# Fitting an antibody to the loops of a cupin domain

The site on this target, a cupin domain-containing protein from Amycolatopsis, poses a problem in mixed chemistry. One loop carries an aspartate and a run of asparagines, polar groups that need hydrogen-bond partners once water is displaced. A stretch near the C-terminus instead offers methionine, isoleucine, proline and tryptophan. The binder, an antibody Fv, had to suit both surfaces at once.

Target sequence: MSLVTLSEAPAIDNNNGFVFRPLAVPSRGSTELAIWQLEVAPGAKSERHTVSKEEVFLLRAGSISIEVGDEAHSPAVGDAVILPPETPLLLSNPGDEPAVLTVCTSRGIEGKLNGMVIAPPWAQ

Starting heavy and light variable domains: VH: EVKLEESGAELVRPGASVTLSCAASGYSINKYQMHWVKQPPVGGLEWIGTLSALFGKTAYNQNFKGRATLTADKSSSTAYMELRSLTSEDSAVYYCTRQYGESPFSGFFNPLAYWGQGTSVTVSS VL: DIQMTQSPSSLSASLGGKVTITCQSSQDIYYLSGWYQHKPGKGPRLLIHYTSKLLPDIPSRFSGSGSGRDYSFSISNLEPEDTATYYCLQMHNGHSTFGAGTKLELK

Folding the sequences together gives this model.
Amino acid sequence: MSLVTLSEAPAIDNNNGFVFRPLAVPSRGSTELAIWQLEVAPGAKSERHTVSKEEVFLLRAGSISIEVGDEAHSPAVGDAVILPPETPLLLSNPGDEPAVLTVCTSRGIEGKLNGMVIAPPWAQ
Amino acid sequence: EVKLEESGAELVRPGASVTLSCAASGYSINKYQMHWVKQPPVGGLEWIGTLSALFGKTAYNQNFKGRATLTADKSSSTAYMELRSLTSEDSAVYYCTRQYGESPFSGFFNPLAYWGQGTSVTVSS
Amino acid sequence: DIQMTQSPSSLSASLGGKVTITCQSSQDIYYLSGWYQHKPGKGPRLLIHYTSKLLPDIPSRFSGSGSGRDYSFSISNLEPEDTATYYCLQMHNGHSTFGAGTKLELK
Repeated sequence: MSLVTLSEAPAIDNNNGFVFRPLAVPSRGSTELAIWQLEVAPGAKSERHTVSKEEVFLLRAGSISIEVGDEAHSPAVGDAVILPPETPLLLSNPGDEPAVLTVCTSRGIEGKLNGMVIAPPWAQ
Repeated sequence: EVKLEESGAELVRPGASVTLSCAASGYSINKYQMHWVKQPPVGGLEWIGTLSALFGKTAYNQNFKGRATLTADKSSSTAYMELRSLTSEDSAVYYCTRQYGESPFSGFFNPLAYWGQGTSVTVSS
Repeated sequence: DIQMTQSPSSLSASLGGKVTITCQSSQDIYYLSGWYQHKPGKGPRLLIHYTSKLLPDIPSRFSGSGSGRDYSFSISNLEPEDTATYYCLQMHNGHSTFGAGTKLELK
């Protein structure tokens, strides 16, 4: 099946300001890529962590701060931020409106935090 | 150091309400959901519900929906659970508890790791 | 809502032995959030998270495994202090469910 719809994507809500909606992920038919929508609520802030594979963050709406290593970026809508593998990442929405992103990576990406390796459910 | 300090034991009458408190220190209560868990004298642990203080989001076990209300006071770093229409079946120890780790992984991967000492509630017949 | 079916409800075992406890979810949950030890007069103690990851200071004689709907917890080299009730916990989309518990007694 080649069409996957956002309207049918299950929401994976961490109840702490991050909502993931799998789009083109292996469980929905992809073979090489994992792509999801990410919504980041106003005031939400992630843990500083790393991932095992390259991620690309495309800002679709709102505003977001994305720290890549020691560099902080505030992309405009339509911009992309590239996160290399094994590079510290921190996402935060300091604004008053939700931020909506499309996140693209390779199948099999794992997150690493405090020595733990975790397979994100939204990428499966 | 994360510390959850619960209010003291309660003796209440059937039909009444009780409000339990849980004072959090060592972190901002806005960063993590606060959960509440019932330990009856007989039977197993029962999850009651959760509150995300920053976002005002709650979720409740259906067995407590309509009878339990979870709130928080950010300025005092204190979470509250009001339980209404008490019966003898509500006699139990009640815990406040917080997830292990931080967002975005924490609300999804991380179980309840930090526990208060528990508050004993006795509903007199 | 997700239901967790925990088996057995009680166990009797010998010191130095091994026991296995299982939890089955009513739908795929990708991982089990935790396994807990609970003793009278004390709060629950988290032993294992994310299916198989031991918390700091938890002895390696405790273990967890599983995937999909089927999860297992084992204690080897049983010691007297292992007498307790054990629970699985799942957390999914803001809702949580404990298994019904397994009471472990040592002979």

Residues are numbered sequentially along each chain, not by an antibody scheme. Binder residues are marked heavy or light. Each trial was made on the best design so far, called the template, and compared with it. All structures and binding effects were computed, not measured.

## Trial 1: light K53Q

With light K53Q, binding to the target was predicted to go up. Light Lys53, in CDR-L2, had only grazed target Val117, whereas glutamine hydrogen-bonded to that residue's backbone. A neutral amide may suit this largely nonpolar stretch better than a charge, although heavy-chain contacts also shifted. The change was carried forward.

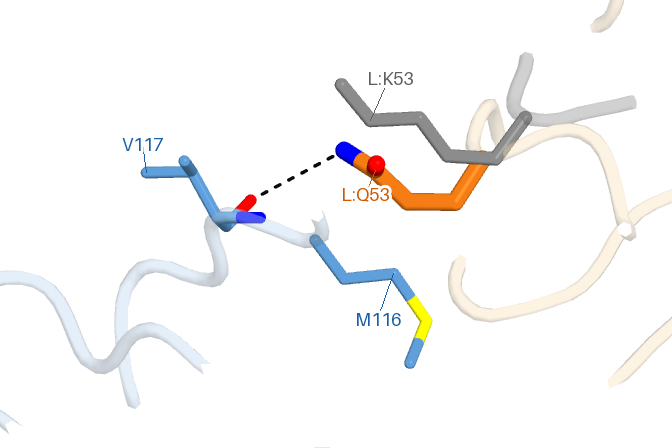
Light K53Q beside target Met116 and Val117, with the old side chain gray, the new one orange and target residues blue. Each close-up shows one of several predicted models, with close polar atoms joined by dashes; the discussion ignores those that don't recur across predictions.

## Trial 2: heavy E102Q and light G94Y

Where heavy E102Q and light G94Y were made together, predicted affinity slipped. In CDR-H3, heavy Glu102 had hydrogen-bonded to target Asn114; glutamine instead lay against target Asn16 and made a backbone hydrogen bond with Glu47. In CDR-L3, light Gly94 had skimmed target Asp13 and Asn15, while tyrosine pressed against both and bonded to the Asn15 backbone.

Heavy Pro104 also moved from target Gly111 and Lys112 toward Phe18 and Phe20, suggesting a less favorable seating of CDR-H3. Neither change could be blamed alone, and both were dropped.

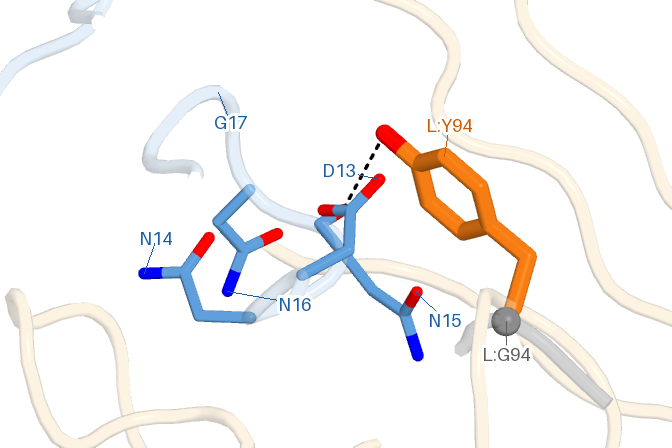
Light G94Y beside the target loop from Asp13 to Gly17.

## Trial 3: light H92F

Once light H92F was made, the binder was expected to grip the target far more tightly than the template did. Light His92, in CDR-L3, had no stable contact, but phenylalanine rested on target Pro121. Aromatic rings pair well with proline, and this nonpolar contact plausibly explained much of the gain. Heavy Ser103 and Ser106 also gained backbone hydrogen bonds to target Glu47 and Asn16, respectively. This design became the template.

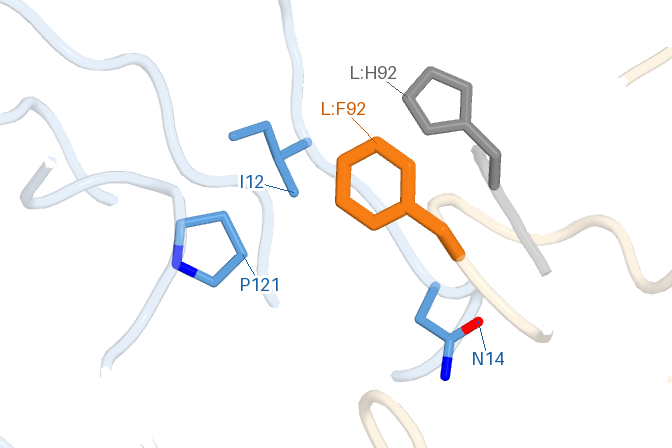
Light H92F with target Ile12, Asn14 and Pro121.

## Trial 4: heavy G107P

When heavy G107P was modeled, the complex was destabilized. Heavy Gly107, in CDR-H3, had lightly touched target Asn14 and Asn16. Proline sat against Asn16 and made a backbone hydrogen bond to it, but the bonds just gained by heavy Ser103 and Ser106 disappeared. Proline restricts backbone angles and may have disturbed a loop shape that glycine allowed. Glycine stayed.

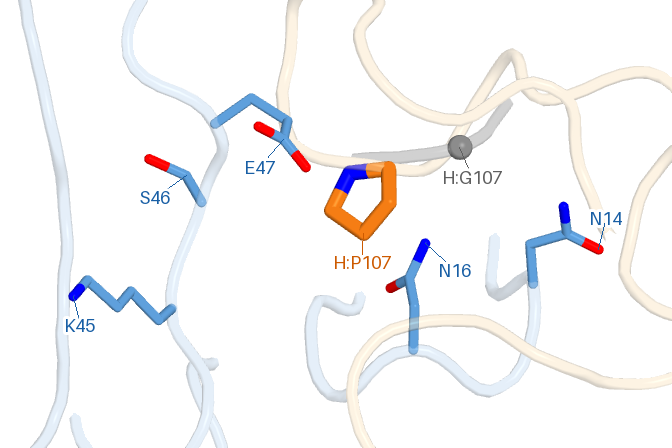
Heavy G107P near target Asn14, Asn16 and Glu47.

## Trial 5: light N93I

In predicted binding, light N93I made the binder far inferior to the template. Light Asn93, in CDR-L3, had hydrogen-bonded to the backbone of target Asp13. Isoleucine has no polar side-chain group to do that and found no lasting contact of its own. Heavy Ser106 also lost its bond to target Asn16, so the damage seemed to spread along the polar loop. The change was discarded.

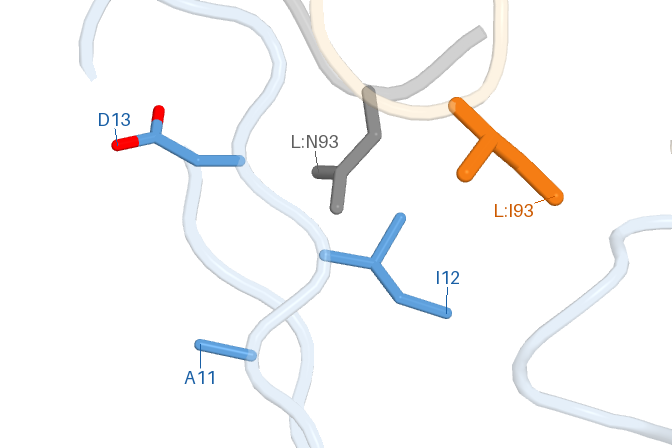
Light N93I beside target Ala11, Ile12 and Asp13.

## Trial 6: heavy I29F

The prediction for heavy I29F was essentially unaffected binding. Neither isoleucine nor phenylalanine at this CDR-H1 position made steady contact with the target, so the larger side chain apparently had nothing to add. The template kept isoleucine.

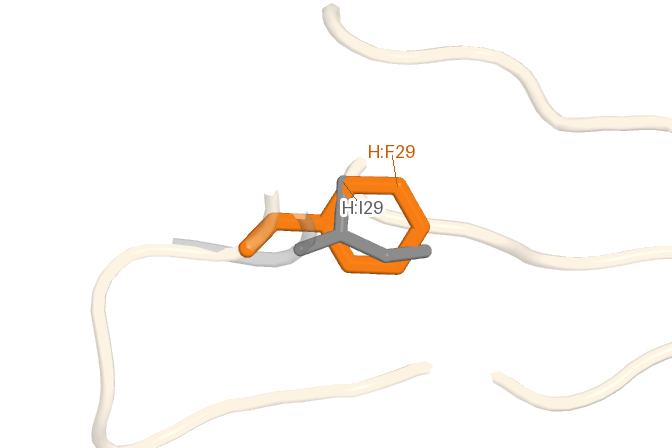
Heavy I29F, with no target residue close enough to be drawn.

## Trial 7: light G94L

With light G94L, predicted binding went down. In this template, light Gly94 made a backbone-to-backbone hydrogen bond with target Asp13. Leucine traded it for packing against Asp13 and Asn15, and heavy Ser106 lost contact with target Asn16 and Phe18. Bulk here probably hindered a close approach to the polar loop, which would also fit the earlier result with tyrosine. Glycine was retained.

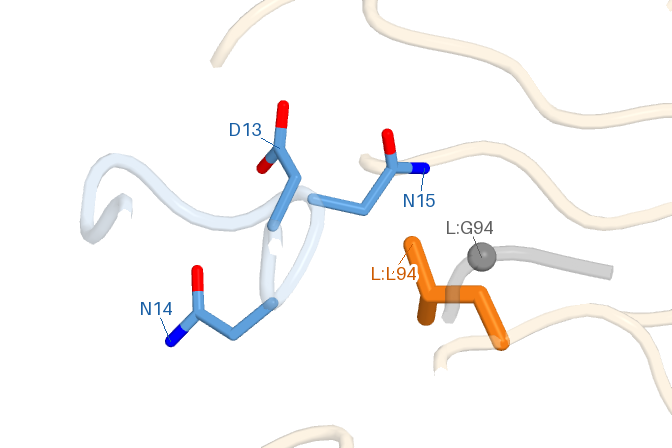
Light G94L facing target Asp13, Asn14 and Asn15.

## Trial 8: light Y30L

Where light Y30L was made, computed affinity fell. Light Tyr30, in CDR-L1, had lain against target Pro121. Leucine kept that contact and reached target Gln124, but heavy Ser103 and Ser106 lost their backbone bonds to target Glu47 and Asn16. A flat ring may fit the proline better than a branched side chain does. Tyrosine remained.

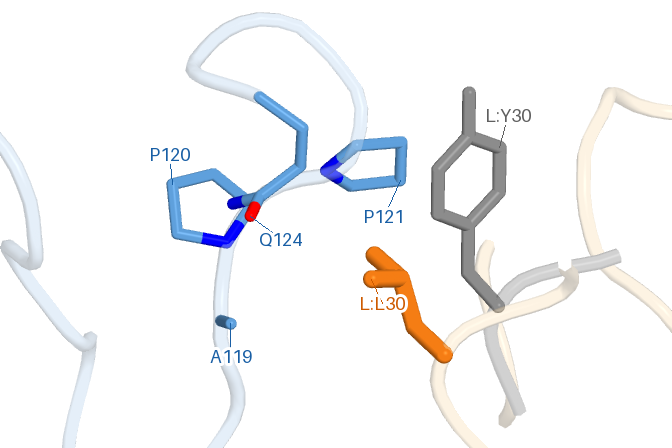
Light Y30L with target Pro121 and Gln124.

## Trial 9: heavy F55Y and E102V

Once heavy F55Y and E102V were made, the modeled grip was far looser than the template's. Heavy Phe55, in CDR-H2, had covered target Asn16, Gly17, Gly43 and Ala44. Tyrosine added a hydrogen bond to the Asn16 backbone but left Gly43 and Ala44 for Ala41. At heavy position 102, glutamate had rested against target Glu47, while valine touched Met116.

Heavy Ser103, Pro104 and Ser106 each lost a contact, again suggesting a disturbed CDR-H3. Both pairs that replaced heavy Glu102 fared worse, but neither isolated its role. These changes were dropped.

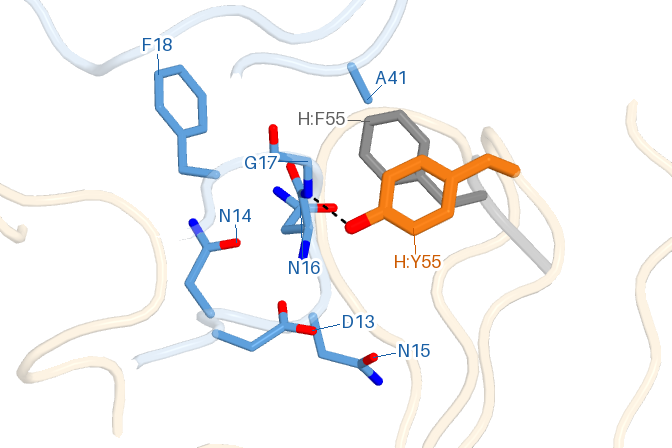
Heavy F55Y near target Asn16, Gly17 and Ala41.

## Trial 10: light N93H

When light N93H was modeled, the complex was greatly destabilized. Histidine merely brushed target Ala11 and Asn15, failing to reproduce the asparagine's bond to the Asp13 backbone. Neighboring light Gly94 lost its bond to Asp13 too. Since histidine can hydrogen-bond, polarity alone was apparently insufficient; the size and geometry of the amide probably mattered. Asparagine was kept.

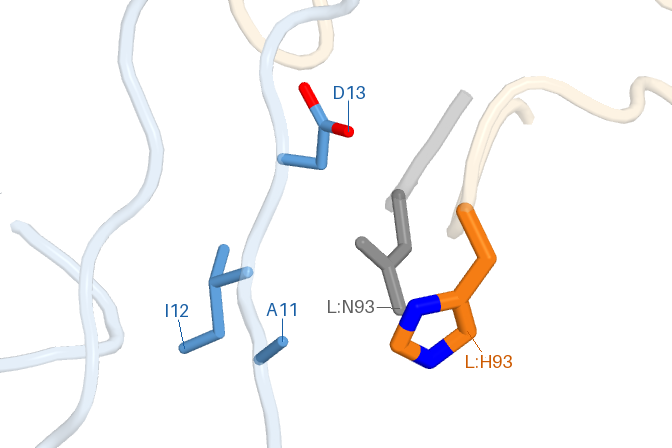
Light N93H beside target Ala11, Ile12 and Asp13.

## Trial 11: light Q53A

Light Q53A left the binder on par with the template in predicted binding. By now light Gln53 lay against target Met116, and alanine gave up that contact at no clear cost. The earlier gain at this position may therefore have owed more to removing lysine than to adding glutamine. The template was unchanged.

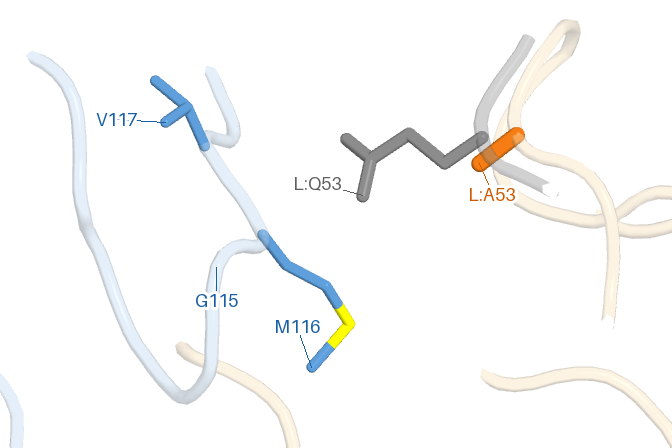
Light Q53A near target Met116 and Val117.

## Trial 12: heavy F109L and light Y30S

For heavy F109L with light Y30S, the prediction was much poorer binding. Heavy Phe109, in CDR-H3, had covered target Ile118 and Pro121, and light Tyr30 had also met Pro121. The variant could not be placed reliably on the target, so its contacts were unknown. Removing two rings from the same nonpolar patch was a plausible cause, though their shares could not be separated. Both rings stayed.

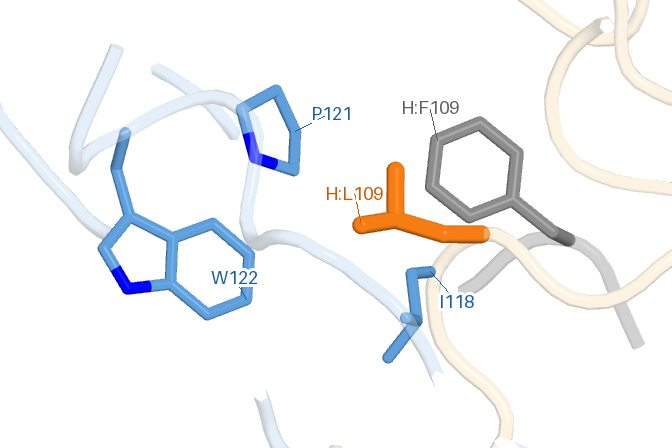
Heavy F109L with target Ile118, Pro121 and Trp122.

## Trial 13: light Y31L

With light Y31L, predicted binding stayed about the same. Light Tyr31, in CDR-L1, had contacted target Ile118 and hydrogen-bonded to the Ala119 backbone, whereas leucine only skimmed Ile118. The contacts did not explain why this loss was tolerated. With no clear gain, tyrosine was retained.

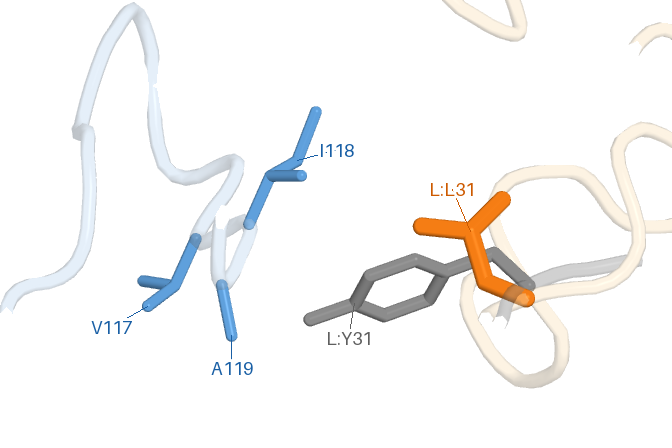
Light Y31L beside target Val117, Ile118 and Ala119.

## Trial 14: heavy F109P

Where heavy F109P was made, modeled affinity slipped. Proline touched target Asn14 instead of the Ile118 and Pro121 that phenylalanine had covered. Next door, heavy Phe108 lost its hold on target Ile12 and Asn14. The smaller, stiffer residue probably both uncovered the nonpolar patch and reshaped the loop. The change was not kept.

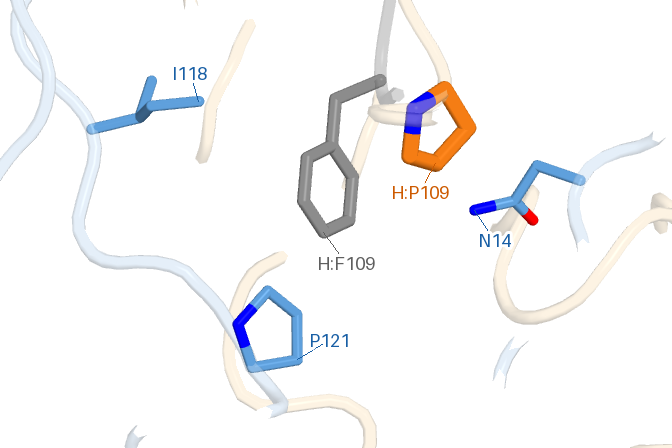
Heavy F109P with target Asn14, Ile118 and Pro121.

## Trial 15: heavy S52N and F55L

Once heavy S52N and F55L were made, the binder was predicted to hold the target more tightly than the template did. In CDR-H2, heavy Ser52 had hardly reached target Asn15; the longer asparagine hydrogen-bonded to the Asn15 backbone and to Asn16. Leucine kept the contacts of heavy Phe55 with target Asn16, Gly43 and Ala44, giving up Gly17.

Heavy Gln33 also gained a bond to target Asn15, while heavy Lys57 lost its salt bridge with target Asp13. Pairing amides with amides plausibly outweighed that loss, but neither change was tested alone. Both entered the template.

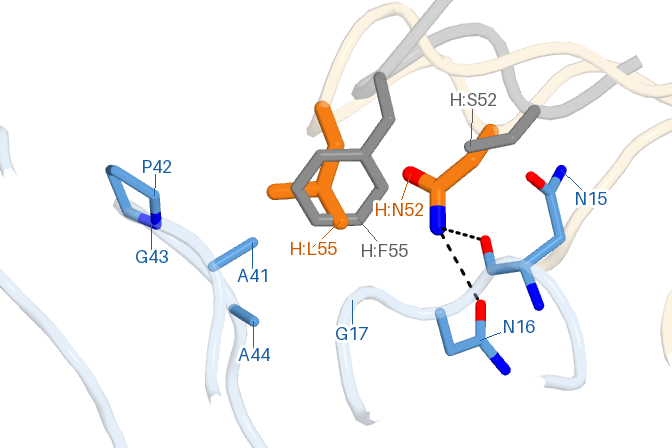
Heavy S52N and F55L near target Asn15, Asn16, Gly43 and Ala44.

## Trial 16: light N93I

On this template, light N93I made the binder inferior in predicted binding. Light Asn93 now bonded to the backbones of both target Ala11 and Asp13, and isoleucine again made no stable contact. Heavy Ser106 also lost a backbone bond to target Asn14. The new CDR-H2 residues apparently did not make this amide dispensable, and it stayed.

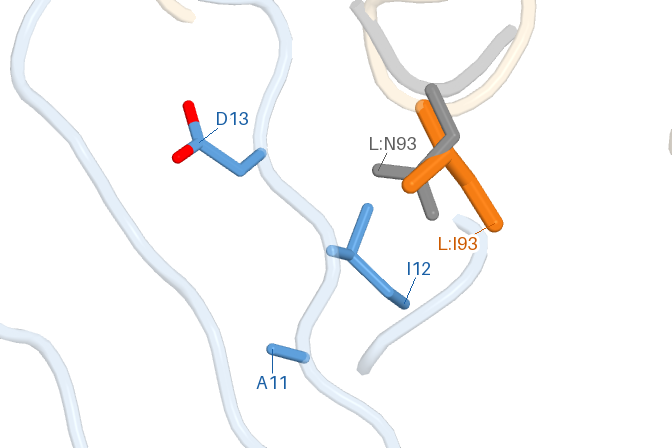
Light N93I next to target Ala11, Ile12 and Asp13.

## The resulting design

The best design came from trial 15 and carried light K53Q and H92F with heavy S52N and F55L. It was predicted to bind far better than the starting antibody, and its interface was modeled with confidence.

Final sequences: VH: EVKLEESGAELVRPGASVTLSCAASGYSINKYQMHWVKQPPVGGLEWIGTLNALLGKTAYNQNFKGRATLTADKSSSTAYMELRSLTSEDSAVYYCTRQYGESPFSGFFNPLAYWGQGTSVTVSS VL: DIQMTQSPSSLSASLGGKVTITCQSSQDIYYLSGWYQHKPGKGPRLLIHYTSQLLPDIPSRFSGSGSGRDYSFSISNLEPEDTATYYCLQMFNGHSTFGAGTKLELK

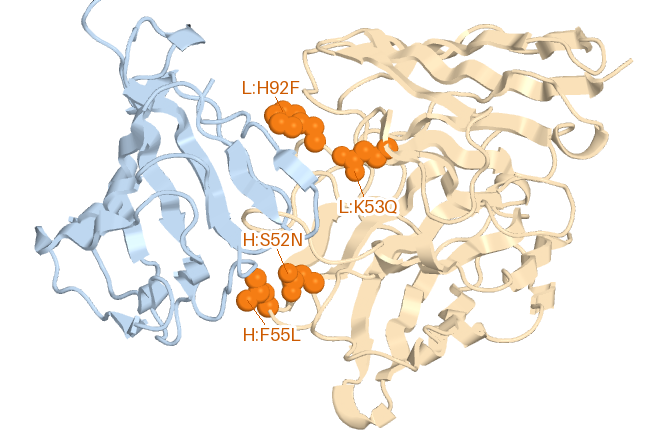
The whole final complex, with the target pale blue, the binder pale orange and side chains that differ from the start as orange spheres.

## What this target wants from a binder

On the nonpolar side, the predictions favored aromatic rings around target Pro121, supplied by light Tyr30, light Phe92 and heavy Phe109. In the final model, heavy Pro104 and Phe105 and light Tyr50 also covered target Ile118, and heavy Phe105 and Phe108 met target Trp122, although those four positions were never varied.

Along the polar loop from target Ala11 to Asn16, the predictions favored well-placed amides and close backbone approach. Light Asn93 bonded to the target backbone, with glycine preferred at light 94 and heavy 107. Heavy Asn52, introduced together with Leu55, joined heavy Gln33 in engaging target Asn15 and Asn16. Light position 53 did equally well with either neutral residue tried, while light 31 and heavy 29 tolerated their substitutions.

The changes to avoid, by these predictions, were replacing light Asn93, adding bulk at light 94, putting proline at heavy 107 or 109, and removing rings from around target Pro121. Replacing heavy Glu102 remained suspect but unresolved. A new local contact was often not enough when CDR-H3 lost contacts elsewhere.